Reshaping a minibinder against a type III secretion chaperone

The target, a CesD/SycD/LcrH family chaperone from Enterobacterales: MIAPDDIGQLRAFFASGGALYMLNDTSREEMDTLWRYACQLLQQDDAAGARNLLQLLVYNDGWNSDFLLTLGVACQRMKAHEEALFYLAQAARILVVDPRPSWLMAQSAMAMARWDSVSELLTSTLTLAAEQPAYRELVATARKQLLRCQRQLSEGENG

The starting binder: MSLLKALIEILDPQIKILEQFLKQMEESNGSSDDEVVKILKKMVKSNEKLKIKLEKLFKKEKK

Here is the predicted structure of the unmutated complex.
């Protein structure tokens, strides 16, 4: 357990990238165990329980992309799309070459009918996924969604 | 607001969330995930200890 003796040590600790769980006697492995349990809660359709546990994990380590992505999904299942966008945007800052954060954000933006945001997010998704064969089906889906998005934007301009 | 007070204020809701989760797990089936319960109990204890240490540092800083 890291237990700094004064405020200067605490400031240096966080400035160097320290996370709250490191000040406790909680290991990375224990945090991962709780994360897997949160994933089980989602599989059991307990999105509210998963969200509570995932919020705790993110407070203890705000730089863990797995915690952030999973929390975004839990928020989406609760139809808390503004909250989902907040956590998924943070995940995107960590996973800079990964198309998953922008893809997930686009799903929430579509649910809120924010078609300008959907257009930007799906374009970013396609750019990030373009050279990754593992995302072939995601690319196909994102292209179809972008066409739908373009129709929505045209109808808004004519209305 | 000082860093010490901000950290103390973060720890209080975390302890409450952990305790609420422990109650829910103990009421639902009495230990389907003993490892998870052990970790949550450890986190409550560790957060309480950290809060006490930060409160002592906060009082010394004000002097």
């Amino acid at each position: 357990m890291i237990a700094p003796d004064d405020i200067g040590q605490l400031r240096a600790f966080f400035a160097s990238g320290g996370a709250l769980y490191m000040l406790n006697d909680t290991s990375r492995e224990e945090m991962d165990t709780l994360w897997r349990y949160a994933c089980q809660l989602l599989q059991q359709d307990d999105a509210a329980g998963a969200r509570n546990l995932l919020q705790l994990l993110v407070y203890n380590d705000g730089w863990n992309s797995d915690f952030l992505l999973t929390l975004g999904v839990a928020c989406q299942r609760m139809k808390a799309h503004e909250e989902a966008l907040f956590y998924l945007a943070q995940a995107a800052r960590i996973l800079v070459v990964d198309p998953r954060p922008s893809w997930l954000m686009a799903q929430s933006a579509m649910a809120m009918a924010r078609w300008d945001s959907v257009s930007e997010l799906l374009t970013s998704t396609l750019t990030l996924a373009a050279e990754q064969p593992a995302y072939r089906e995601l690319v196909a889906t994102a292209r179809k969604q972008l066409l739908r998005c373009q129709r929505q934007l045209s109808e808004g301009e004519n209305g | 607001m000082s860093l010490l007070k901000a950290l103390i204020e973060i720890l209080d809701p975390q302890i409450k969330i952990l305790e609420q989760f422990l109650k829910q797990m103990e009421e639902s089936n009495g230990s389907s995930d003993d490892e998870v319960v052990k970790i949550l109990k450890k986190m409550v204890k560790s957060n309480e200890k950290l809060k006490i240490k930060l409160e002592k540092l906060f009082k010394k800083e004000k002097k």

The binder's two helices lie along a largely hydrophobic target surface running from Ile7, Leu10 and Phe14 to Leu34, Tyr37, Leu53 and Leu56, bordered by polar residues such as Asn24 and Glu30. All structures and outcomes here are model predictions, plausible but never measured. Each mutant is made from the best design so far, called the reference, and compared with it. Replacements always refer to the binder.

The first mutant is Gln14Asn/Leu50Met. Gln14, in the first helix, hydrogen-bonds to target Asn60, and Leu50, in the second, rests on target Leu23. The mutant is a poorer predicted binder. Met50 keeps its contact, but Asn14 meets target Tyr59 instead, probably being too short for the original hydrogen bond.

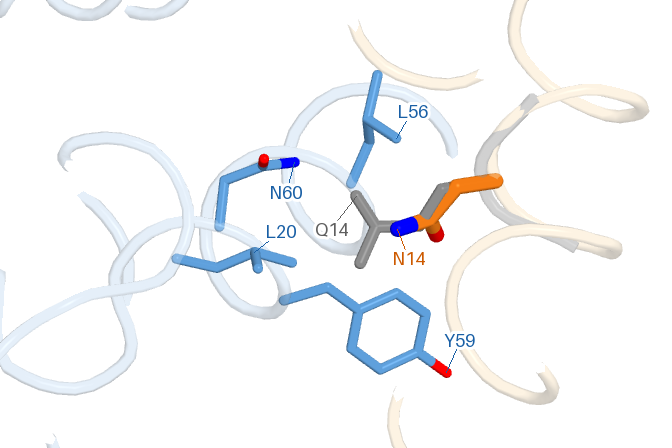
Gln14Asn near target Tyr59 and Asn60, with the old side chain gray, the new one orange and target residues blue. Dashes in these pictures mark polar contacts in a single prediction; the text counts only contacts that most of the models share.

In Leu18Ile/Ile39Ala/Leu50Gln/Glu61Leu, the original leucines touch target Leu56 and Leu23 respectively, Ile39 sits against target Glu30, Thr33 and Leu34, and Glu61 grazes target Ile7. The calculation strongly disfavors this combination and finds no reliable bound arrangement. Lost hydrophobic surface at positions 39 and 50 is a plausible cause, though no replacement is isolated.

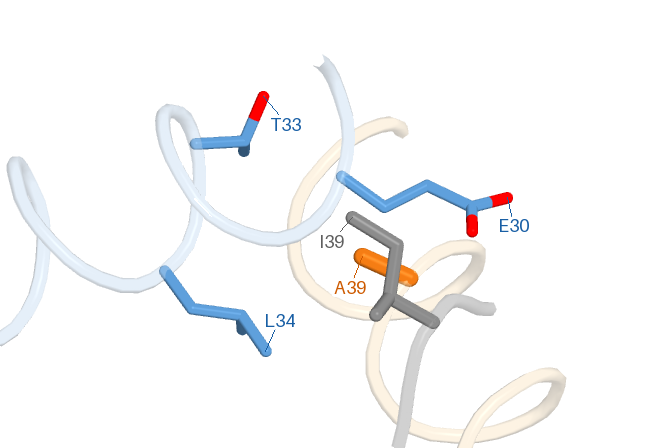
Ile39Ala beside target Glu30, Thr33 and Leu34.

Gln14Met/Asn29Gly/Ser46Asn/Leu57Met alters the glutamine bonded to target Asn60, a loop residue with no lasting contact, and second-helix residues touching target Asn24 and Asp5, respectively. It is predicted to boost binding and becomes the reference. Met14 nestles among target Leu20, Leu56, Tyr59 and Asn60, Asn46 hydrogen-bonds to the backbone of target Asn24, and Met57 reaches target Asp6 and Ile7. Gly29 stays clear. Both the filled hydrophobic site and the new hydrogen bond may contribute.

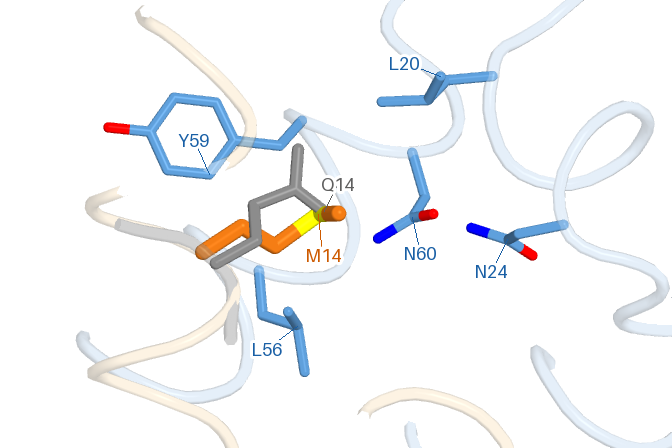
Gln14Met with target Leu20, Asn24, Leu56, Tyr59 and Asn60.

Next comes Leu4Ile/Met43Thr. Leu4 lies on target Ile7, while Met43, midway along the second helix, lightly touches target Thr26, Leu34 and Asn60. The result is a much poorer predicted binder. Ile4 keeps its partner, Thr43 only brushes Thr26, and binder Met14 loses target Asn60. These changes seem small for such a drop; perhaps threonine leaves a cavity, or the beta-branched side chains suit the helices less well.

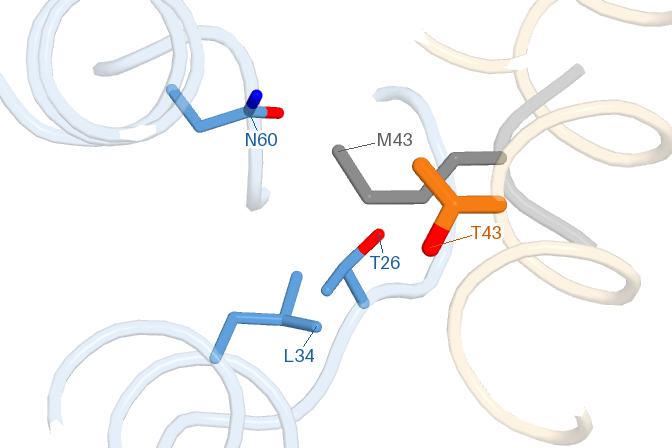
Met43Thr near target Thr26, Leu34 and Asn60.

Leu3Val shortens a side chain that covers target Leu10, Arg11 and Phe14. This is predicted to diminish binding. Valine retains only Arg11, suggesting that position 3 needs enough length to reach the hydrophobic residues.

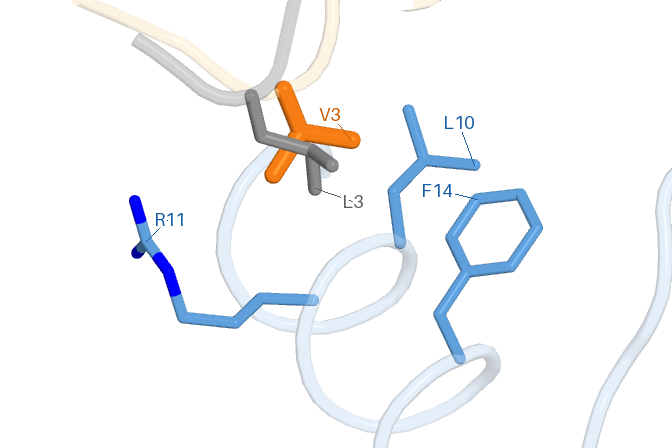
Leu3Val beside target Leu10, Arg11 and Phe14.

Leu3Phe/Phe21Leu changes that leucine along with a first-helix ring surrounded by target Tyr37, Leu41, Gly49 and Leu53. Predicted binding is essentially unchanged, and the reference stays. Phe3 preserves the leucine's contacts, while Leu21 touches just target Asn52 and Leu53. Either both are tolerated or their effects offset each other.

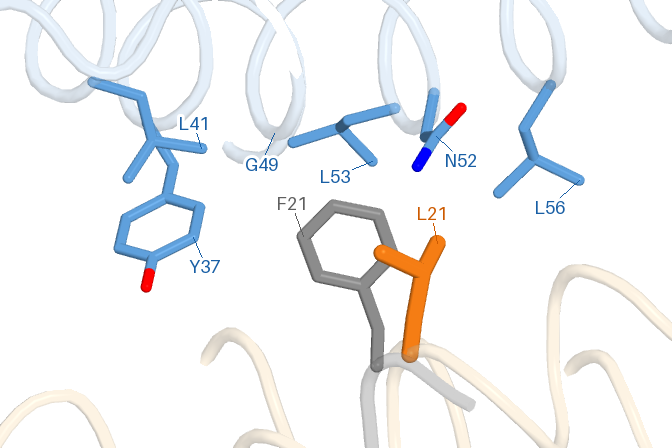
Phe21Leu among target Tyr37, Leu41, Gly49, Asn52 and Leu53.

Gln24Lys affects a position late in the first helix that has no persistent partner. The calculation neither favors nor disfavors it. Lysine forms a salt bridge with target Asp46, but exposed ion pairs often gain little because water already solvates both charges.

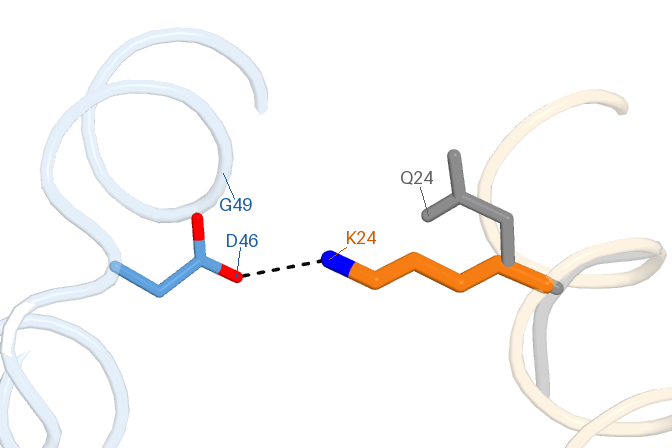
Gln24Lys near target Asp46 and Gly49.

Leu40Glu/Lys60Pro involves two second-helix residues: Leu40 leans on target Leu34, and Lys60 makes no regular contact. This mutant is disfavored by the calculation. Glu40 hardly reaches Leu34, Pro60 meets target Ile2, and binder Met14 loses target Leu56. A carboxylate on a hydrophobic patch and a proline in a helix could each be costly.

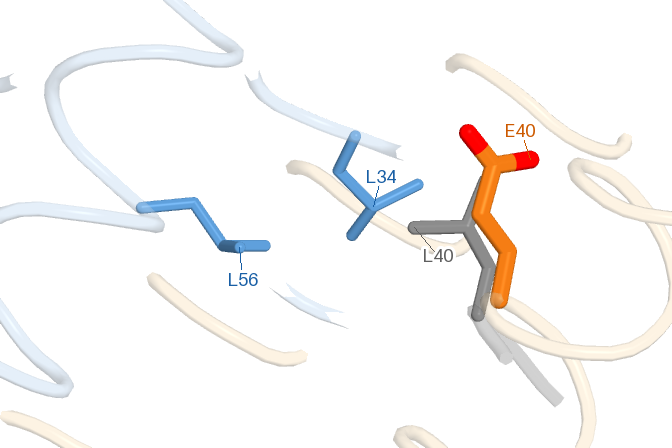
Leu40Glu beside target Leu34 and Leu56.

Leu40Phe changes the leucine on target Leu34 by itself. It is a better predicted binder and takes over as the reference. The ring spans target Leu34, Tyr37 and Leu53, and binder Ile17 gains target Leu56, although Met14 and Met25 give up some contacts. The larger nonpolar side chain probably fills space that leucine left open.

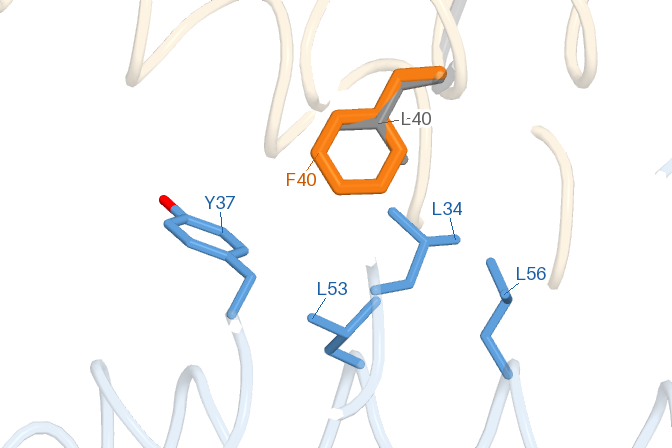
Leu40Phe among target Leu34, Tyr37, Leu53 and Leu56.

In Leu18Ala/Leu54Tyr, the first leucine presses on target Leu56, and the second, late in the second helix, skims target Leu10. The calculation favors the pair, which is carried forward. Tyr54 settles on Leu10, while Ala18 scarcely touches Leu56. Binder Pro13 gains target Tyr59, and binder Met14 recovers target Leu56 and Asn60, though Phe40 leaves target Tyr37. The tyrosine may add buried surface while the alanine lets its neighbors sit closer.

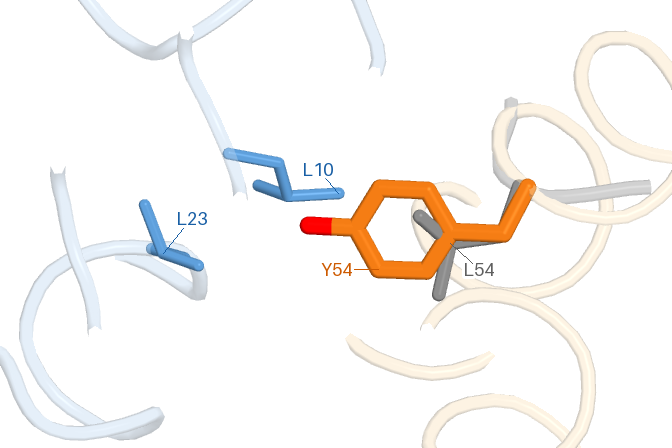
Leu54Tyr near target Leu10 and Leu23.

Met25Ile replaces a first-helix residue now only grazing target Tyr37. Predicted binding holds level. Isoleucine makes equally little contact, so this edge position seems to contribute little.

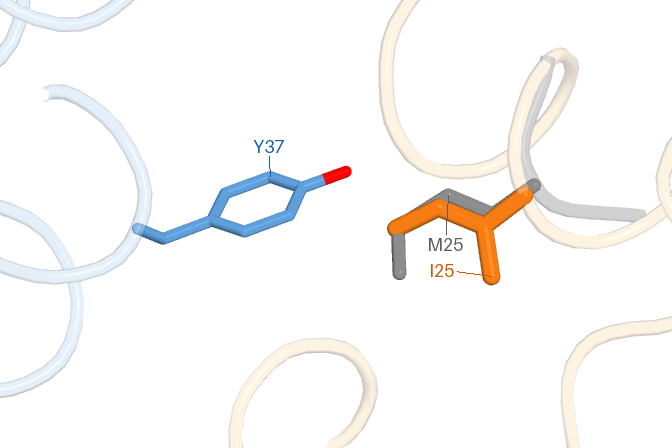
Met25Ile beside target Tyr37.

Asp33Leu/Glu61Ala changes a loop residue now without a stable contact and a glutamate that brushes target Ile7 and Arg11. The mutant is neither a better nor a poorer predicted binder. Leu33 and binder Met25 engage target Tyr37, but Ala61 falls out of reach and binder Lys53 loses its salt bridge to target Asp5. The gains and losses may cancel.

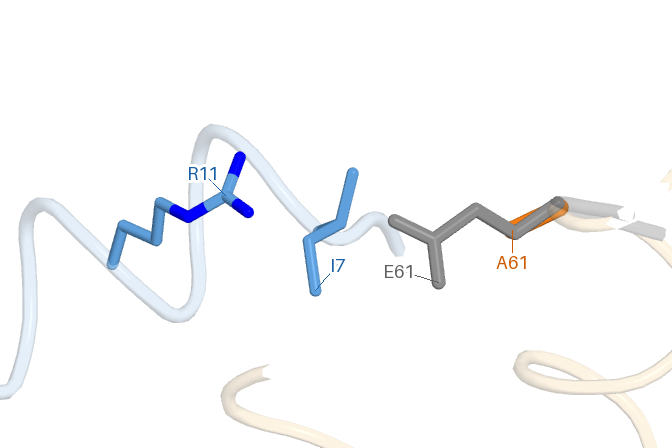
Glu61Ala near target Ile7 and Arg11.

Asp33Leu/Val44Lys pairs the same loop replacement with one in the second helix; neither original residue holds on to the target. The calculation again shows no preference. Leu33 lies on target Tyr37 and Lys44 finds no partner, suggesting that extra packing at this rim adds little.

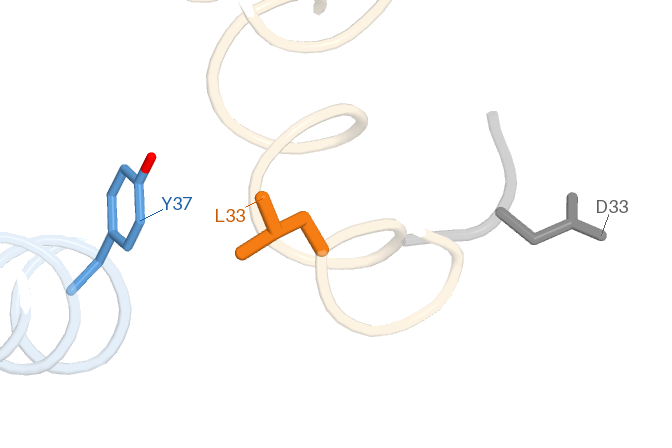
Asp33Leu beside target Tyr37, with the old binder laid onto the new pose.

Glu35Lys reverses a charge at the start of the second helix, against target Thr33. It leaves predicted binding about where it was. Lysine keeps the contact and comes near the like charge of target Arg36, a repulsion that water presumably softens.

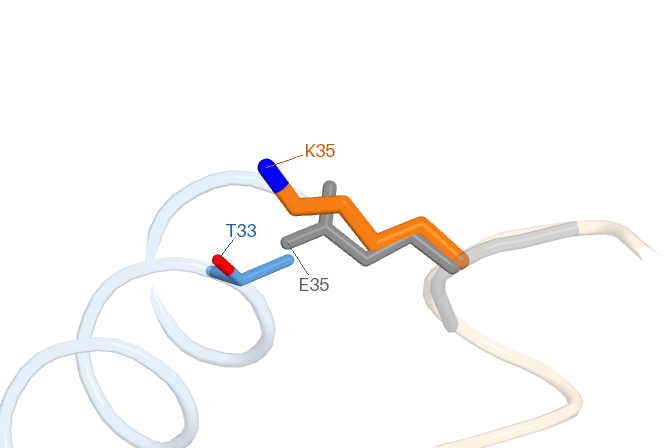
Glu35Lys beside target Thr33.

Leu4Met/Leu50Gln/Lys53Glu/Glu61Arg changes the leucines on target Ile7 and Leu23, a lysine bonded to target Asp5 and the backbone of Pro4, and the glutamate near target Ile7 and Arg11. Together they are predicted to diminish binding. Met4 adds target Leu10 and Arg61 rests on Ile7, but Glu53 loses the lysine's bonds. Gln50 leaves Leu23 to hydrogen-bond with target Asn24, while binder Asn46 and Asn47 lose their bonds to that residue. The disturbed polar network and uncovered leucine probably outweigh the gains.

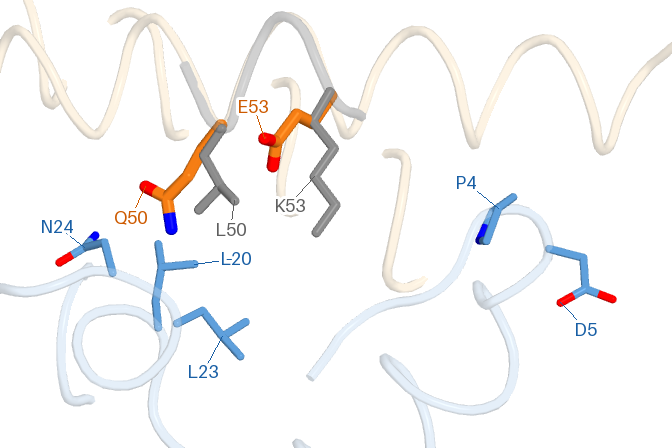
Leu50Gln and Lys53Glu with target Pro4, Asp5, Leu23 and Asn24.

Leu7Val trims a first-helix residue lying on target Leu10 and Phe14. The calculation is indifferent to it. Valine keeps only Phe14, and binder Lys53 shifts its backbone hydrogen bond to target Ala3. The loss may be tolerable because binder Leu3 and Tyr54 also cover target Leu10.

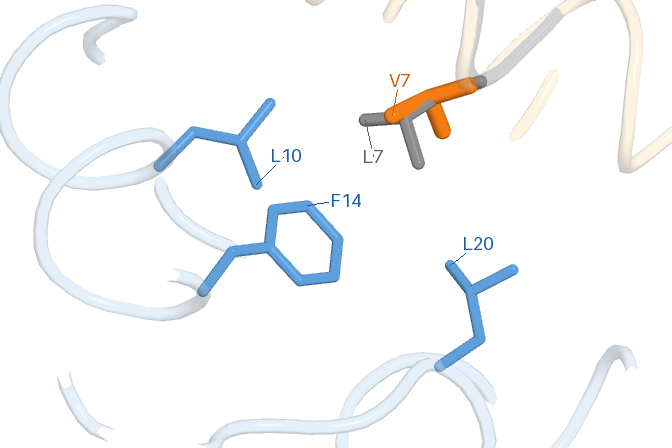
Leu7Val near target Leu10, Phe14 and Leu20.

Leu4Lys/Ile10Phe/Ala18Val/Phe40Tyr acts on both helices. Leu4 touches target Ile7, Ile10 touches target Tyr59, Ala18 grazes target Leu56, and Phe40 sits on target Leu34, Leu53 and Leu56. Predicted binding is greatly diminished, and no trustworthy complex emerges. A charge or hydroxyl on a nonpolar surface, or crowding at positions 10 and 18, could be responsible.

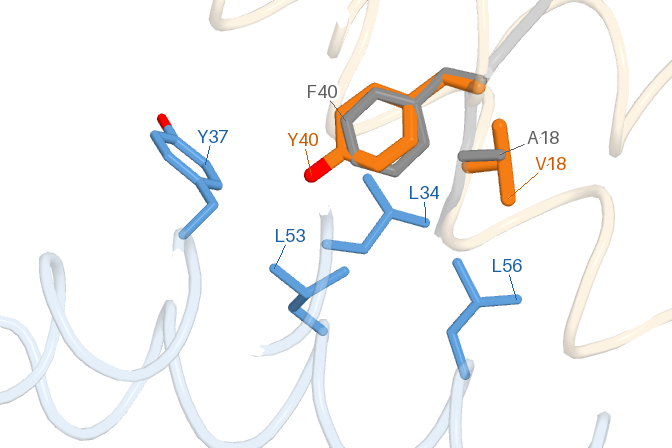
Phe40Tyr and Ala18Val with target Leu34, Tyr37, Leu53 and Leu56.

In Phe21Leu/Ile39Met, the ring contacts target Tyr37, Leu41, Gly49, Asn52 and Leu53, and the isoleucine contacts target Glu30, Thr33 and Leu34. This is a poorer predicted binder. Leu21 keeps only Asn52 and Leu53. Met39 retains its partners, but binder Glu35 and Lys42 lose packing nearby, and Lys53 loses its salt bridge. Since Phe21Leu was tolerated alongside Leu3Phe, the cost may come from Met39, or from a smaller residue 21 left uncompensated.

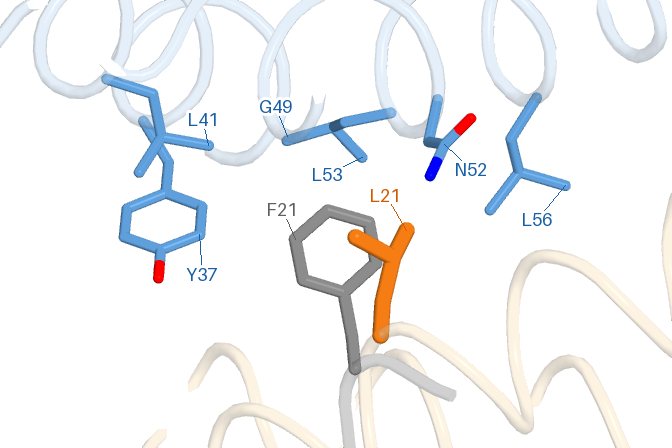
Phe21Leu among target Tyr37, Leu41, Gly49, Asn52 and Leu53.

Leu11Met/Met57Phe changes a first-helix residue just reaching target Leu20 and a second-helix residue on target Asp6. It is heavily disfavored by the calculation. Met11 remains marginal and Phe57 moves to target Asp5, while binder Met14 loses target Asn60 and binder Phe40 loses target Leu56. A rigid ring against the acidic loop may displace the binder, although Met11 cannot be excluded.

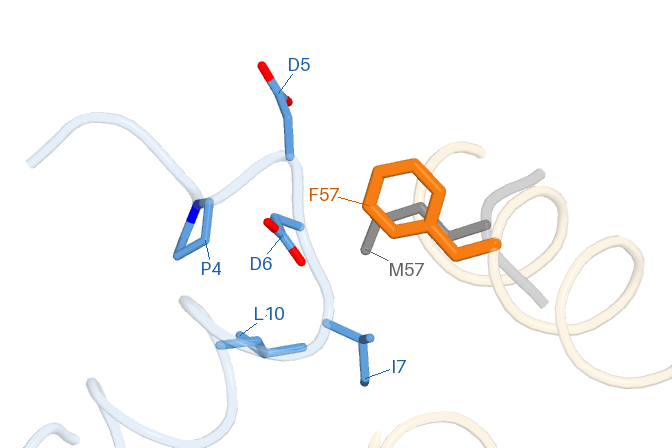
Met57Phe near target Pro4, Asp5, Asp6 and Ile7.

The best design carries Gln14Met/Leu18Ala/Asn29Gly/Leu40Phe/Ser46Asn/Leu54Tyr/Leu57Met. It is a far better predicted binder than the start, with a confidently modelled interface.

Its sequence: MSLLKALIEILDPMIKIAEQFLKQMEESGGSSDDEVVKIFKKMVKNNEKLKIKYEKMFKKEKK

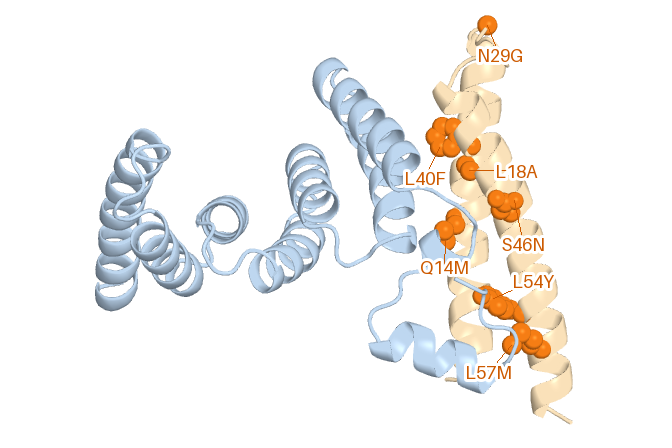
The final complex, with the target pale blue, the binder pale orange and side chains that differ from the start as orange spheres.

The predictions favor a broad hydrophobic face on the binder. Its center is Phe40 on target Leu34, Leu53 and Leu56, the only improvement traced to a single replacement. Around it they favor a long nonpolar residue at 14, reaching target Leu20 and Tyr59, and retaining Phe21, Ile39, Met43 and Leu50. Target Leu10 and Phe14 call for leucine or something larger at binder position 3, and the favored design pairs an aromatic at 54 with a small residue at 18.

Along the polar border, the preferred design has Asn46 and Asn47 hydrogen-bonding to target Asn24, Lys42 paired with target Glu30, Lys53 paired with target Asp5, and a flexible Met57 beside target Asp6. Binder positions 24, 25, 33, 35 and 44 tolerate the changes tried but offer no predicted gain.

The calculations argue against valine at binder position 3. Less certainly, because these replacements came in groups, they discourage shortening 14, 39 or 43, putting polar or charged groups at 4, 40 or 50, beta-branching at 18, reversing the charge at 53, and introducing a ring at 57 or proline at 60.